# Side-chain swaps in a minibinder against a DUF2384 protein

The site on this DUF2384 domain-containing protein from Pseudomonadota posed a problem of mixed chemistry. Aromatic rings, small polar groups and charges of both signs lay together across helices and loops, and a 78-residue minibinder had to cover the greasy surfaces while finding partners for the polar ones.

Target sequence: MHTEINDENNIKLTQAVMHTLDEWKLDGEQILSIMSLPENVKVRHLSKFRRTDAFPDTPEVTERFRHVIGIIDALATSYPTNPRMSIFWMARKSKKFKNRTPIQVIVEDKLEGLVTIRKHLDCSYDWFGDSN

Starting binder: SAMEKLRRMLREFLKTAKTDKEKARELAKEIEDYMAENGLMDKEEISSFHINAMDVINEKDPKKKRKIAFMLVDLVDN

The two are predicted to dock like this:
């Protein structure tokens, strides 16, 4: 393997993203669509992203990849002692998302959905605002 | 309303969690009981609240504590 540390890191991050998308119970067509993988990537090709390959380095994939990584990181920070709570939250309907789960927001709204969920998870409780 | 009282109890919990862990644990239990008694959350939601409330109390990093607390408020305001 002729990799720099960055290449190996991209493969590991790709695997983490694929694992997360699988935990969200997304099927192969949903994964292709959400990540905007190039048209020559088919459902049967997804297994290589679980094992050996990084995602293609297109602007579309890179943008979506960054948002999924941001979501993973935010969930790990928000639920440090029980990672099952991350899945519970992602699968829970909310009025904030028009009675959709965060997973449904991502499946239906694609990039905009990823941005919406990431922005929500990046919020912090403002004790200064507690005086309301 | 029941939700207005729940929000006030949660606010008190969050203020107390910054300074007095034992009292914060007591307040979390009061909130859990209130939610159960008033049918505001089911058993799974109350269990989720409990775990998140303990994480708020036990987290030492203020930035992380604020993020955990946000998700607790989010759970209540669903």

All structures and outcomes here came from computational prediction, not from experiment. Each variant made one swap in the binder and was compared with the best design so far.

## p.Met71Ala

Met71, in the binder's fourth helix, lay against target Ser78, Tyr79, Trp89 and Leu121. Carrying p.Met71Ala, the complex was predicted to be far less stable than the starting one. Alanine reached only Ser78 and Tyr79, probably leaving a hydrophobic hollow unfilled.

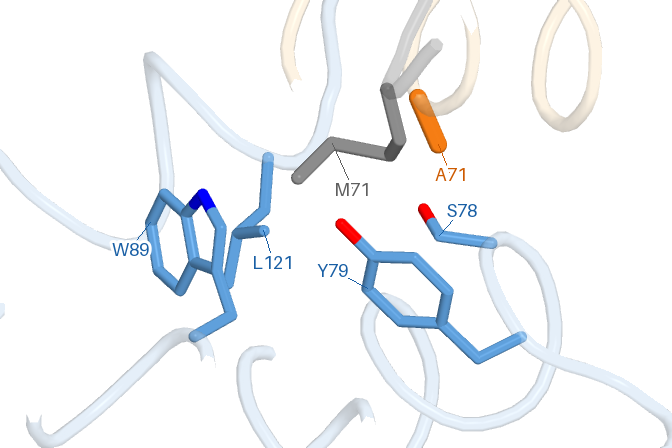
The p.Met71Ala swap near target Ser78, Tyr79, Trp89 and Leu121, with the old side chain gray, the new one orange and target residues blue. Dashes in these pictures mark polar contacts in a single prediction; the text counts only contacts that most of the models share.

## p.Leu75Phe

Leu75, a turn further along, only grazed target Arg92. The p.Leu75Phe variant was predicted to bind better and became the best design so far. Phenylalanine met target Met85, Phe88 and Arg92, with a backbone hydrogen bond to Arg92. A flat ring apparently engaged this patch better than branched leucine.

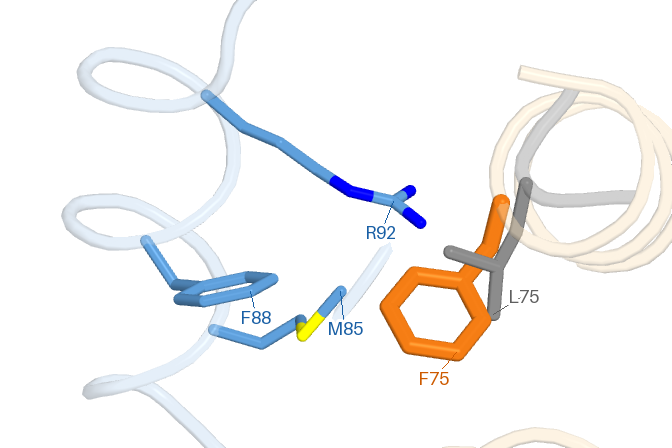
The p.Leu75Phe swap beside target Met85, Phe88 and Arg92.

## p.Asp74Glu

Asp74, in the fourth helix, hydrogen-bonded to target Trp89 and His120 and formed a salt bridge with Lys96. With p.Asp74Glu, the binder ended up binding worse in the model. Glutamate kept His120 and Lys96 but lost Trp89, suggesting that the extra methylene misplaced the carboxylate.

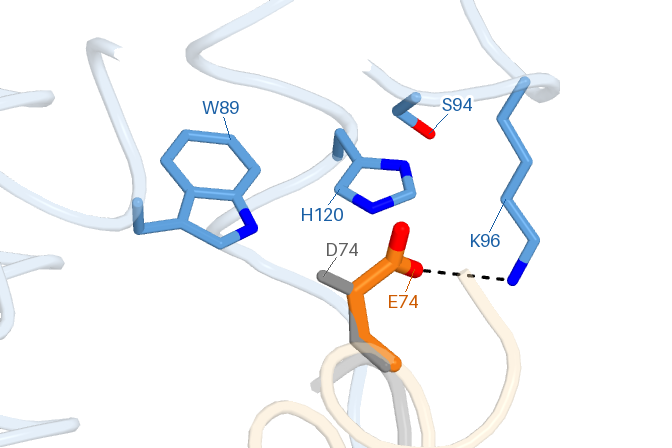
The p.Asp74Glu swap among target Trp89, Lys96 and His120.

## p.Phe70Met

Phe70, midway along the fourth helix, nestled against target His120, Cys123, Ser124 and Tyr125. When p.Phe70Met went in, predicted affinity fell sharply. The model could not place this binder reliably, so no new contacts could be read. Flexible methionine may have been a poor substitute for a rigid ring.

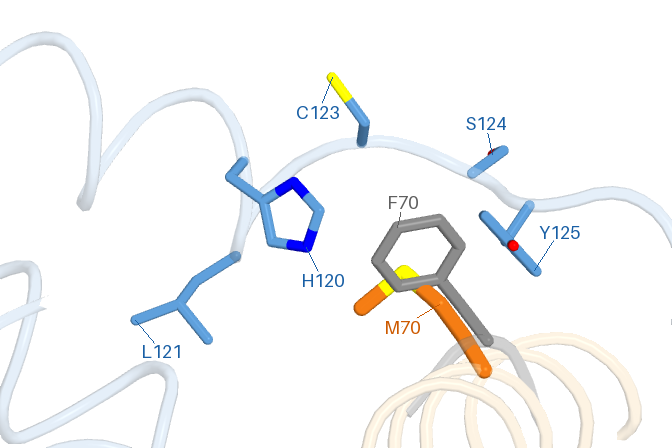
The p.Phe70Met swap with target His120, Cys123, Ser124 and Tyr125.

## p.Leu14Phe

Leu14, in the first helix, touched target Tyr125 and Trp127, with a backbone hydrogen bond to the latter. Compared with the best design so far, p.Leu14Phe showed essentially no change in predicted affinity and was not kept. The ring retained only Tyr125, which perhaps sufficed.

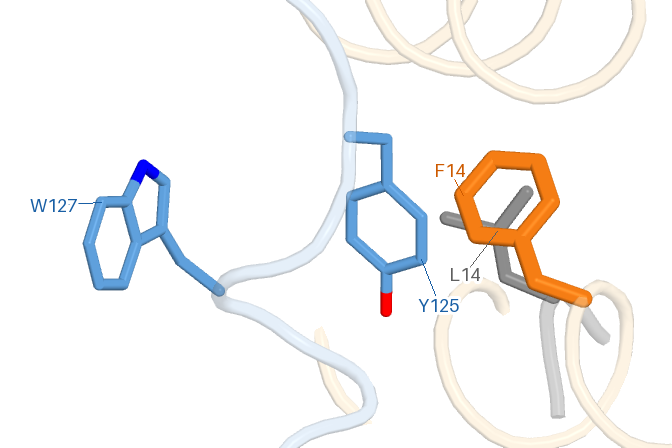
The p.Leu14Phe swap beside target Tyr125 and Trp127.

## p.Asn78Arg

Asn78, the binder's last residue, rested against target Arg92 and Ser94 and hydrogen-bonded to Ser94 and the backbones of Lys93 and Lys95. Against the target, the p.Asn78Arg form was predicted to perform worse. Of those bonds, only the one to Lys95 survived, and the new positive charge sat near Arg92, where repulsion was likely.

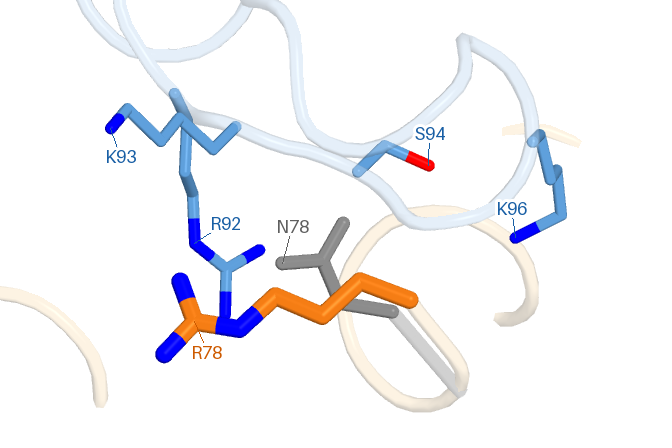
The p.Asn78Arg swap near target Arg92, Lys93 and Ser94.

## p.Lys67Gln

Lys67, early in the fourth helix, leaned on target Thr77. Carrying p.Lys67Gln, the modelled complex appeared about as stable as the best design so far, so lysine stayed. Glutamine added hydrogen bonds to target Ser78 and the Leu121 backbone, but lost contacts with target Tyr125 and Trp127 elsewhere may have cancelled the benefit.

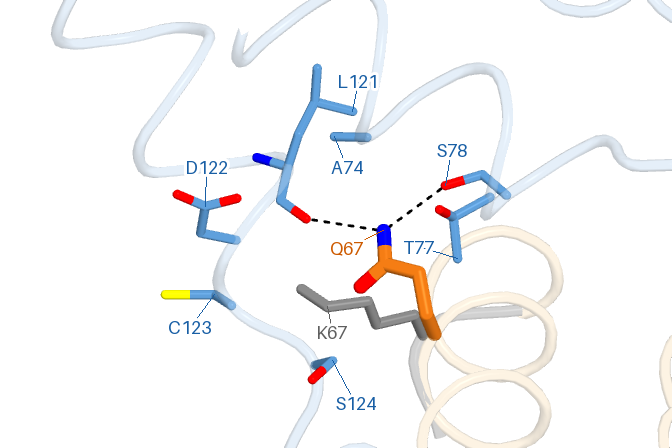
The p.Lys67Gln swap near target Thr77, Ser78 and Leu121.

## p.Asn52Leu

Asn52, in the third helix, sat against target Tyr79. The p.Asn52Leu variant was predicted to bind worse and was dropped. Leucine kept Tyr79 and added target Met85, while binder Asp77 lost its backbone hydrogen bond to target Lys96. These changes did not clearly explain the decline.

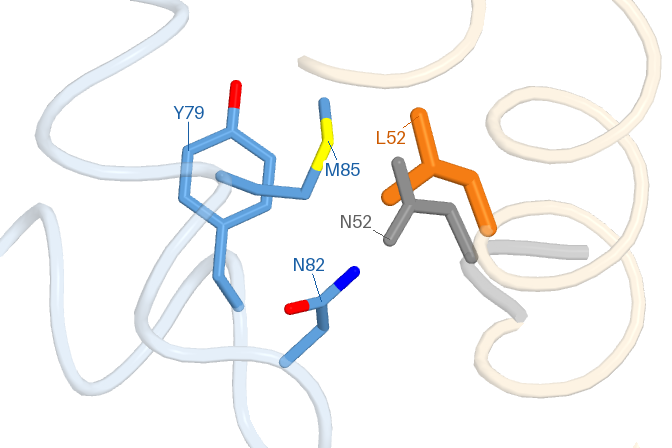
The p.Asn52Leu swap beside target Tyr79 and Met85.

## p.Arg11Leu

Arg11, in the first helix, formed a salt bridge with target Asp130. With p.Arg11Leu, the binder ended up with far worse predicted binding. Leucine merely brushed target Trp127. Binder Lys18 took over the bridge to Asp130, but a long, positive side chain still seemed to matter at position 11.

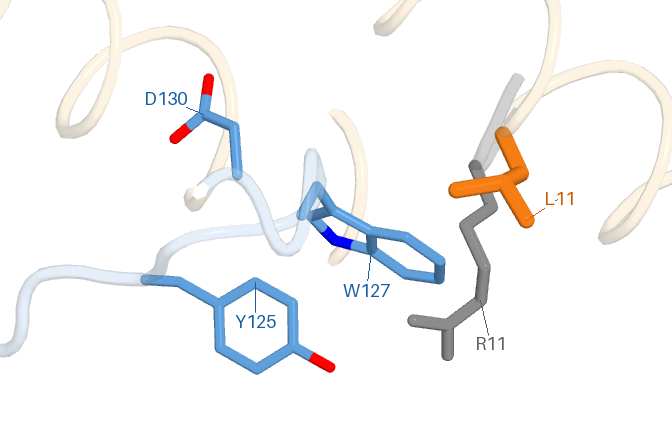
The p.Arg11Leu swap near target Trp127 and Asp130.

## p.Leu14Met

This swap returned to Leu14 and its contacts with target Tyr125 and Trp127. When p.Leu14Met went in, computed affinity fell steeply. Methionine touched target Phe128 instead, and binder Lys18 and Lys65 lost Trp127. Since phenylalanine had held Tyr125 and been tolerated, losing that ring was a plausible cause.

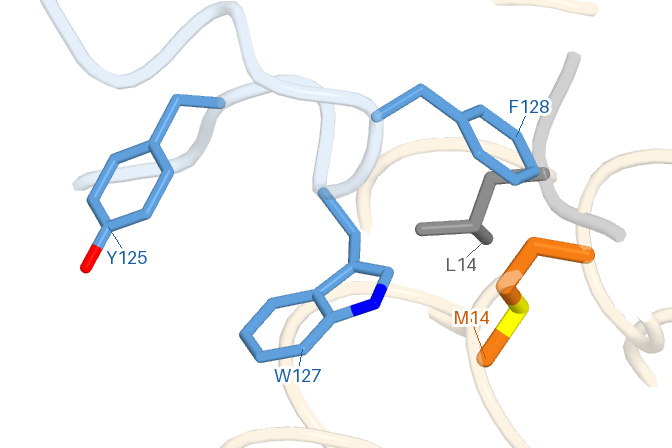
The p.Leu14Met swap with target Tyr125, Trp127 and Phe128.

## p.Phe70His

Phe70 occupied the niche formed by target His120, Cys123, Ser124 and Tyr125. Relative to the best design so far, p.Phe70His showed a large loss of predicted affinity. Histidine hydrogen-bonded to the backbones of His120 and Cys123, but nearby binder contacts with Tyr125 and Trp127 disappeared. Together with methionine, this suggested a need for a ring that was also nonpolar.

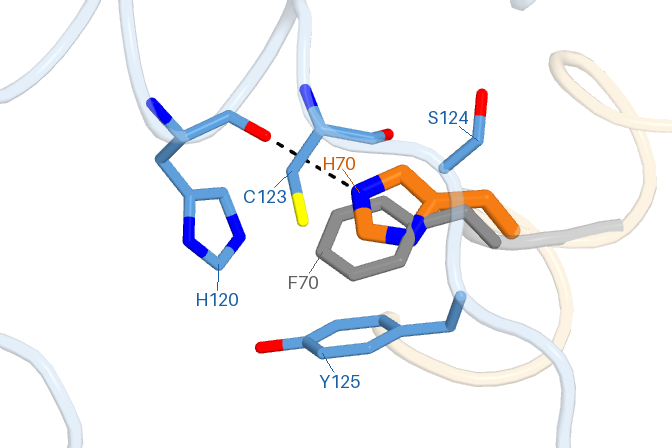
The p.Phe70His swap among target His120, Cys123, Ser124 and Tyr125.

## p.Phe75His

Phe75, carried forward earlier, covered target Met85, Phe88 and Arg92. The p.Phe75His form was predicted to perform on a par with the best design so far and was not adopted. Histidine gave up the packing but kept the backbone bond to Arg92 and added a side-chain hydrogen bond to it. Either ring, it seemed, could engage the arginine.

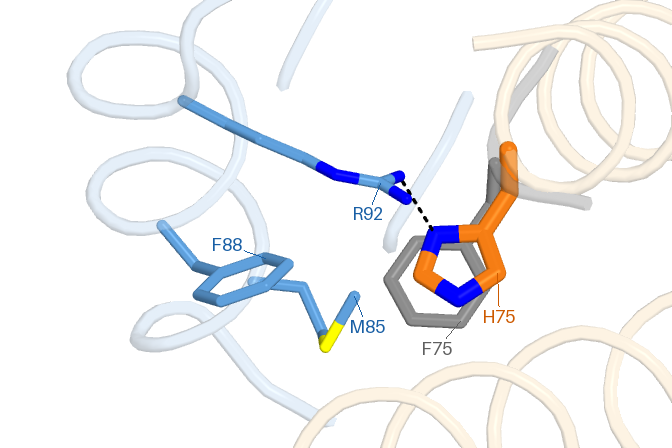
The p.Phe75His swap beside target Met85, Phe88 and Arg92.

## p.Asp55Asn

Asp55, in the third helix, lay against target Pro80 and Thr81 and hydrogen-bonded to Thr81. Carrying p.Asp55Asn, the complex appeared far less stable in the prediction. Asparagine bonded to the Pro80 backbone instead, and more distant contacts with target Tyr125 were lost. The similarly sized amide probably could not match the carboxylate as an acceptor for Thr81.

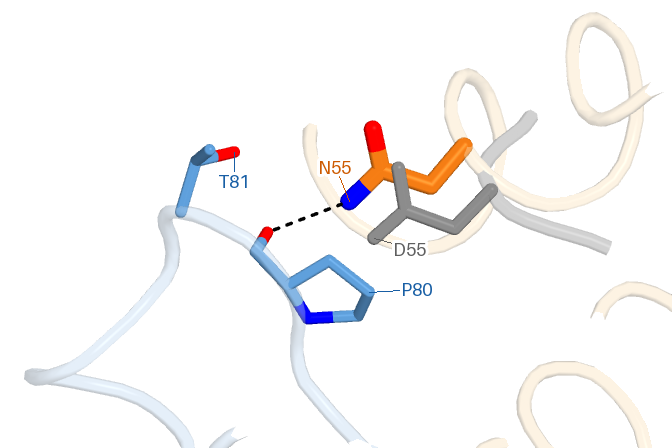
The p.Asp55Asn swap beside target Pro80 and Thr81.

## p.Leu14Tyr

Leu14 again started against target Tyr125 and Trp127. The p.Leu14Tyr variant was predicted to bind far worse and was dropped. Like methionine, tyrosine ended up at target Phe128, away from Tyr125. Bulk alone was an unlikely cause given the phenylalanine result, so the hydroxyl may have been hard to accommodate.

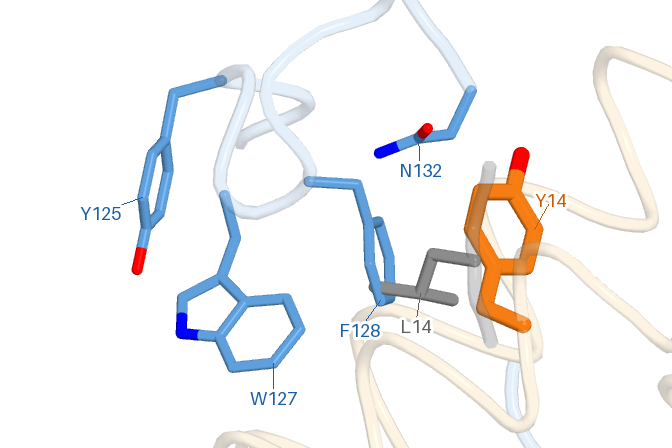
The p.Leu14Tyr swap with target Tyr125, Trp127 and Phe128.

## p.Arg66Gly

Arg66, near the start of the fourth helix, touched target Trp127 and made a backbone-to-backbone hydrogen bond with Tyr125. With p.Arg66Gly, the binder ended up binding better in the model, and this became the best design so far. Glycine kept only the backbone bond. Removing the side chain may have let the target loop settle more easily, though no new contact showed this.

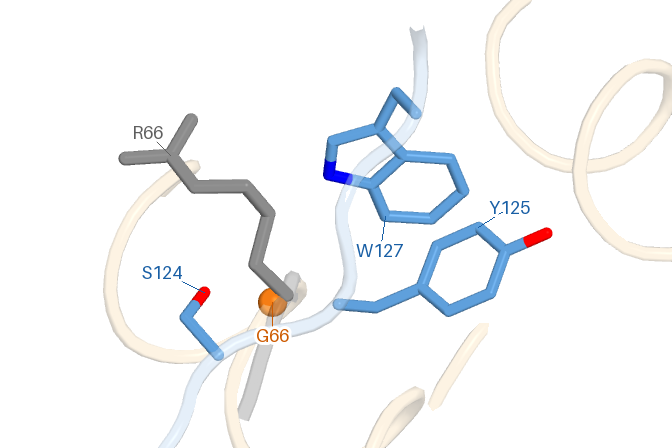
The p.Arg66Gly swap near target Ser124, Tyr125 and Trp127.

## p.Lys63Phe

Lys63, also early in the fourth helix, had only glancing contact with target Ser124. When p.Lys63Phe went in, predicted affinity held, and the swap was left out. The ring found no lasting partner, consistent with a position on the fringe of the interface.

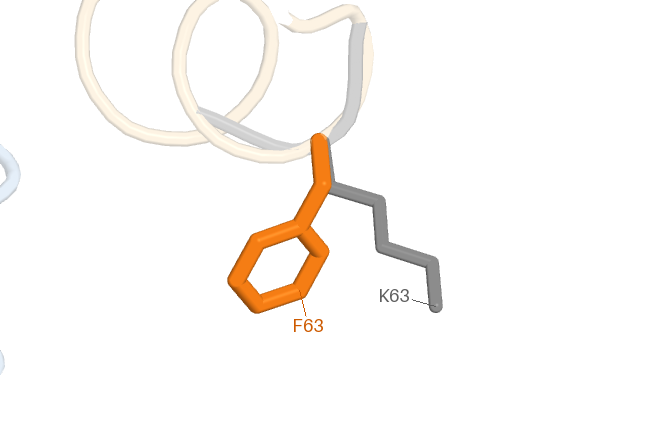
The p.Lys63Phe swap, with no target residue near enough to draw.

## p.Lys67Pro

Lys67 now formed a salt bridge with target Asp122 besides touching Thr77. Compared with the best design so far, p.Lys67Pro showed a large loss of predicted affinity. Proline contacted target Thr77, Ser78, Ser124 and Tyr125, but the bridge and neighboring contacts went. Neutral glutamine had been tolerated earlier, so strain on the helix was a likelier cause than lost charge.

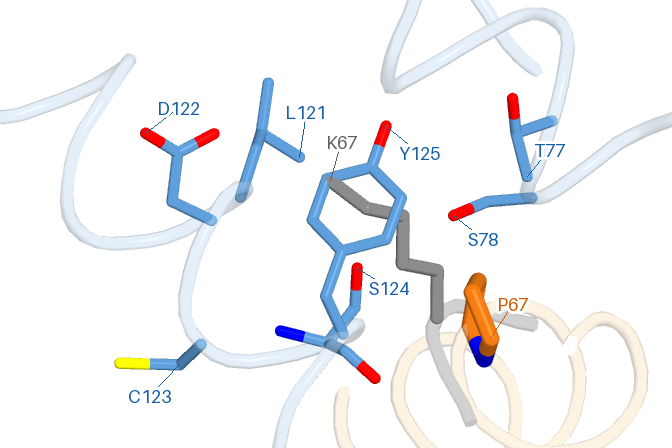
The p.Lys67Pro swap near target Thr77, Ser78, Asp122, Ser124 and Tyr125.

## p.Arg11Lys

In this background, Arg11 only skimmed target Tyr125 and Asp130. The p.Arg11Lys form was predicted to perform on a par with the best design so far and was not kept. Lysine just brushed Tyr125. Unlike leucine, it preserved length and charge, which may have mattered more than a fixed salt bridge.

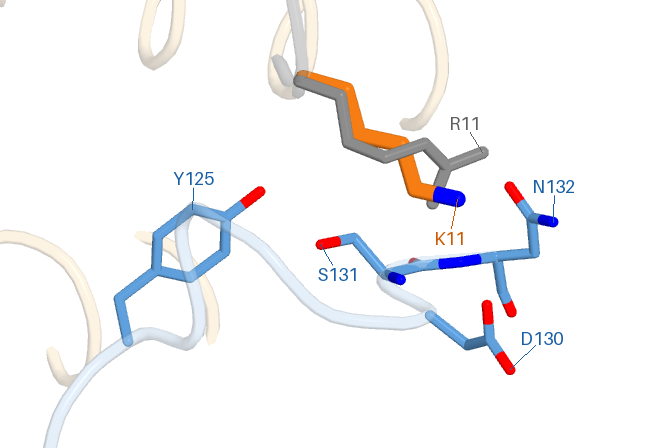
The p.Arg11Lys swap near target Tyr125 and Asp130.

## The resulting design

The best design overall carried p.Leu75Phe + p.Arg66Gly. It was predicted to bind far better than the start, with a confidently modelled interface.

Final binder: SAMEKLRRMLREFLKTAKTDKEKARELAKEIEDYMAENGLMDKEEISSFHINAMDVINEKDPKKKGKIAFMLVDFVDN

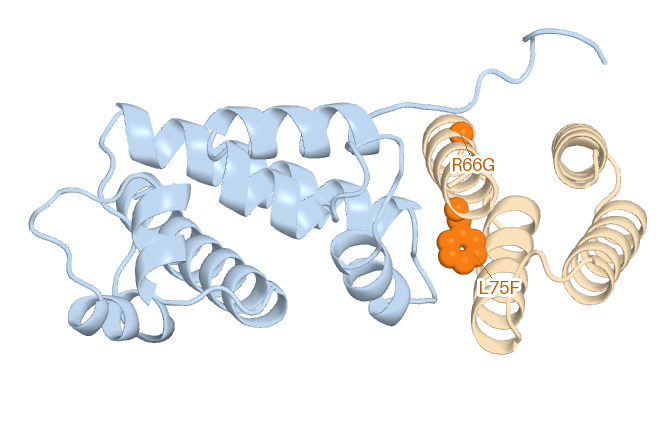
The final complex, with the target pale blue, the binder pale orange and the changed side chains as orange spheres.

## What the target wanted

The predictions favored an interface centered on the binder's fourth helix: a nonpolar ring at 70 against target His120 and Tyr125, a long hydrophobic side chain at 71 reaching target Trp89 and Leu121, and a short carboxylate at 74 linking target Trp89, His120 and Lys96. At 75, phenylalanine or histidine suited target Arg92. At 66, glycine kept the backbone bond to target Tyr125 and outperformed arginine.

Around this core, they favored leucine or phenylalanine at 14 against target Tyr125, arginine or lysine at 11, aspartate at 55 for target Thr81, and asparagine at 52 and 78. Position 63 tolerated phenylalanine, and 67 glutamine.

The predictions argued against shrinking binder Met71, replacing Phe70 with methionine or histidine, lengthening Asp74 or neutralizing Asp55. They also disfavored proline at 67, methionine or tyrosine at 14, leucine at 11 or 52, and arginine at 78 beside the target's positively charged loop.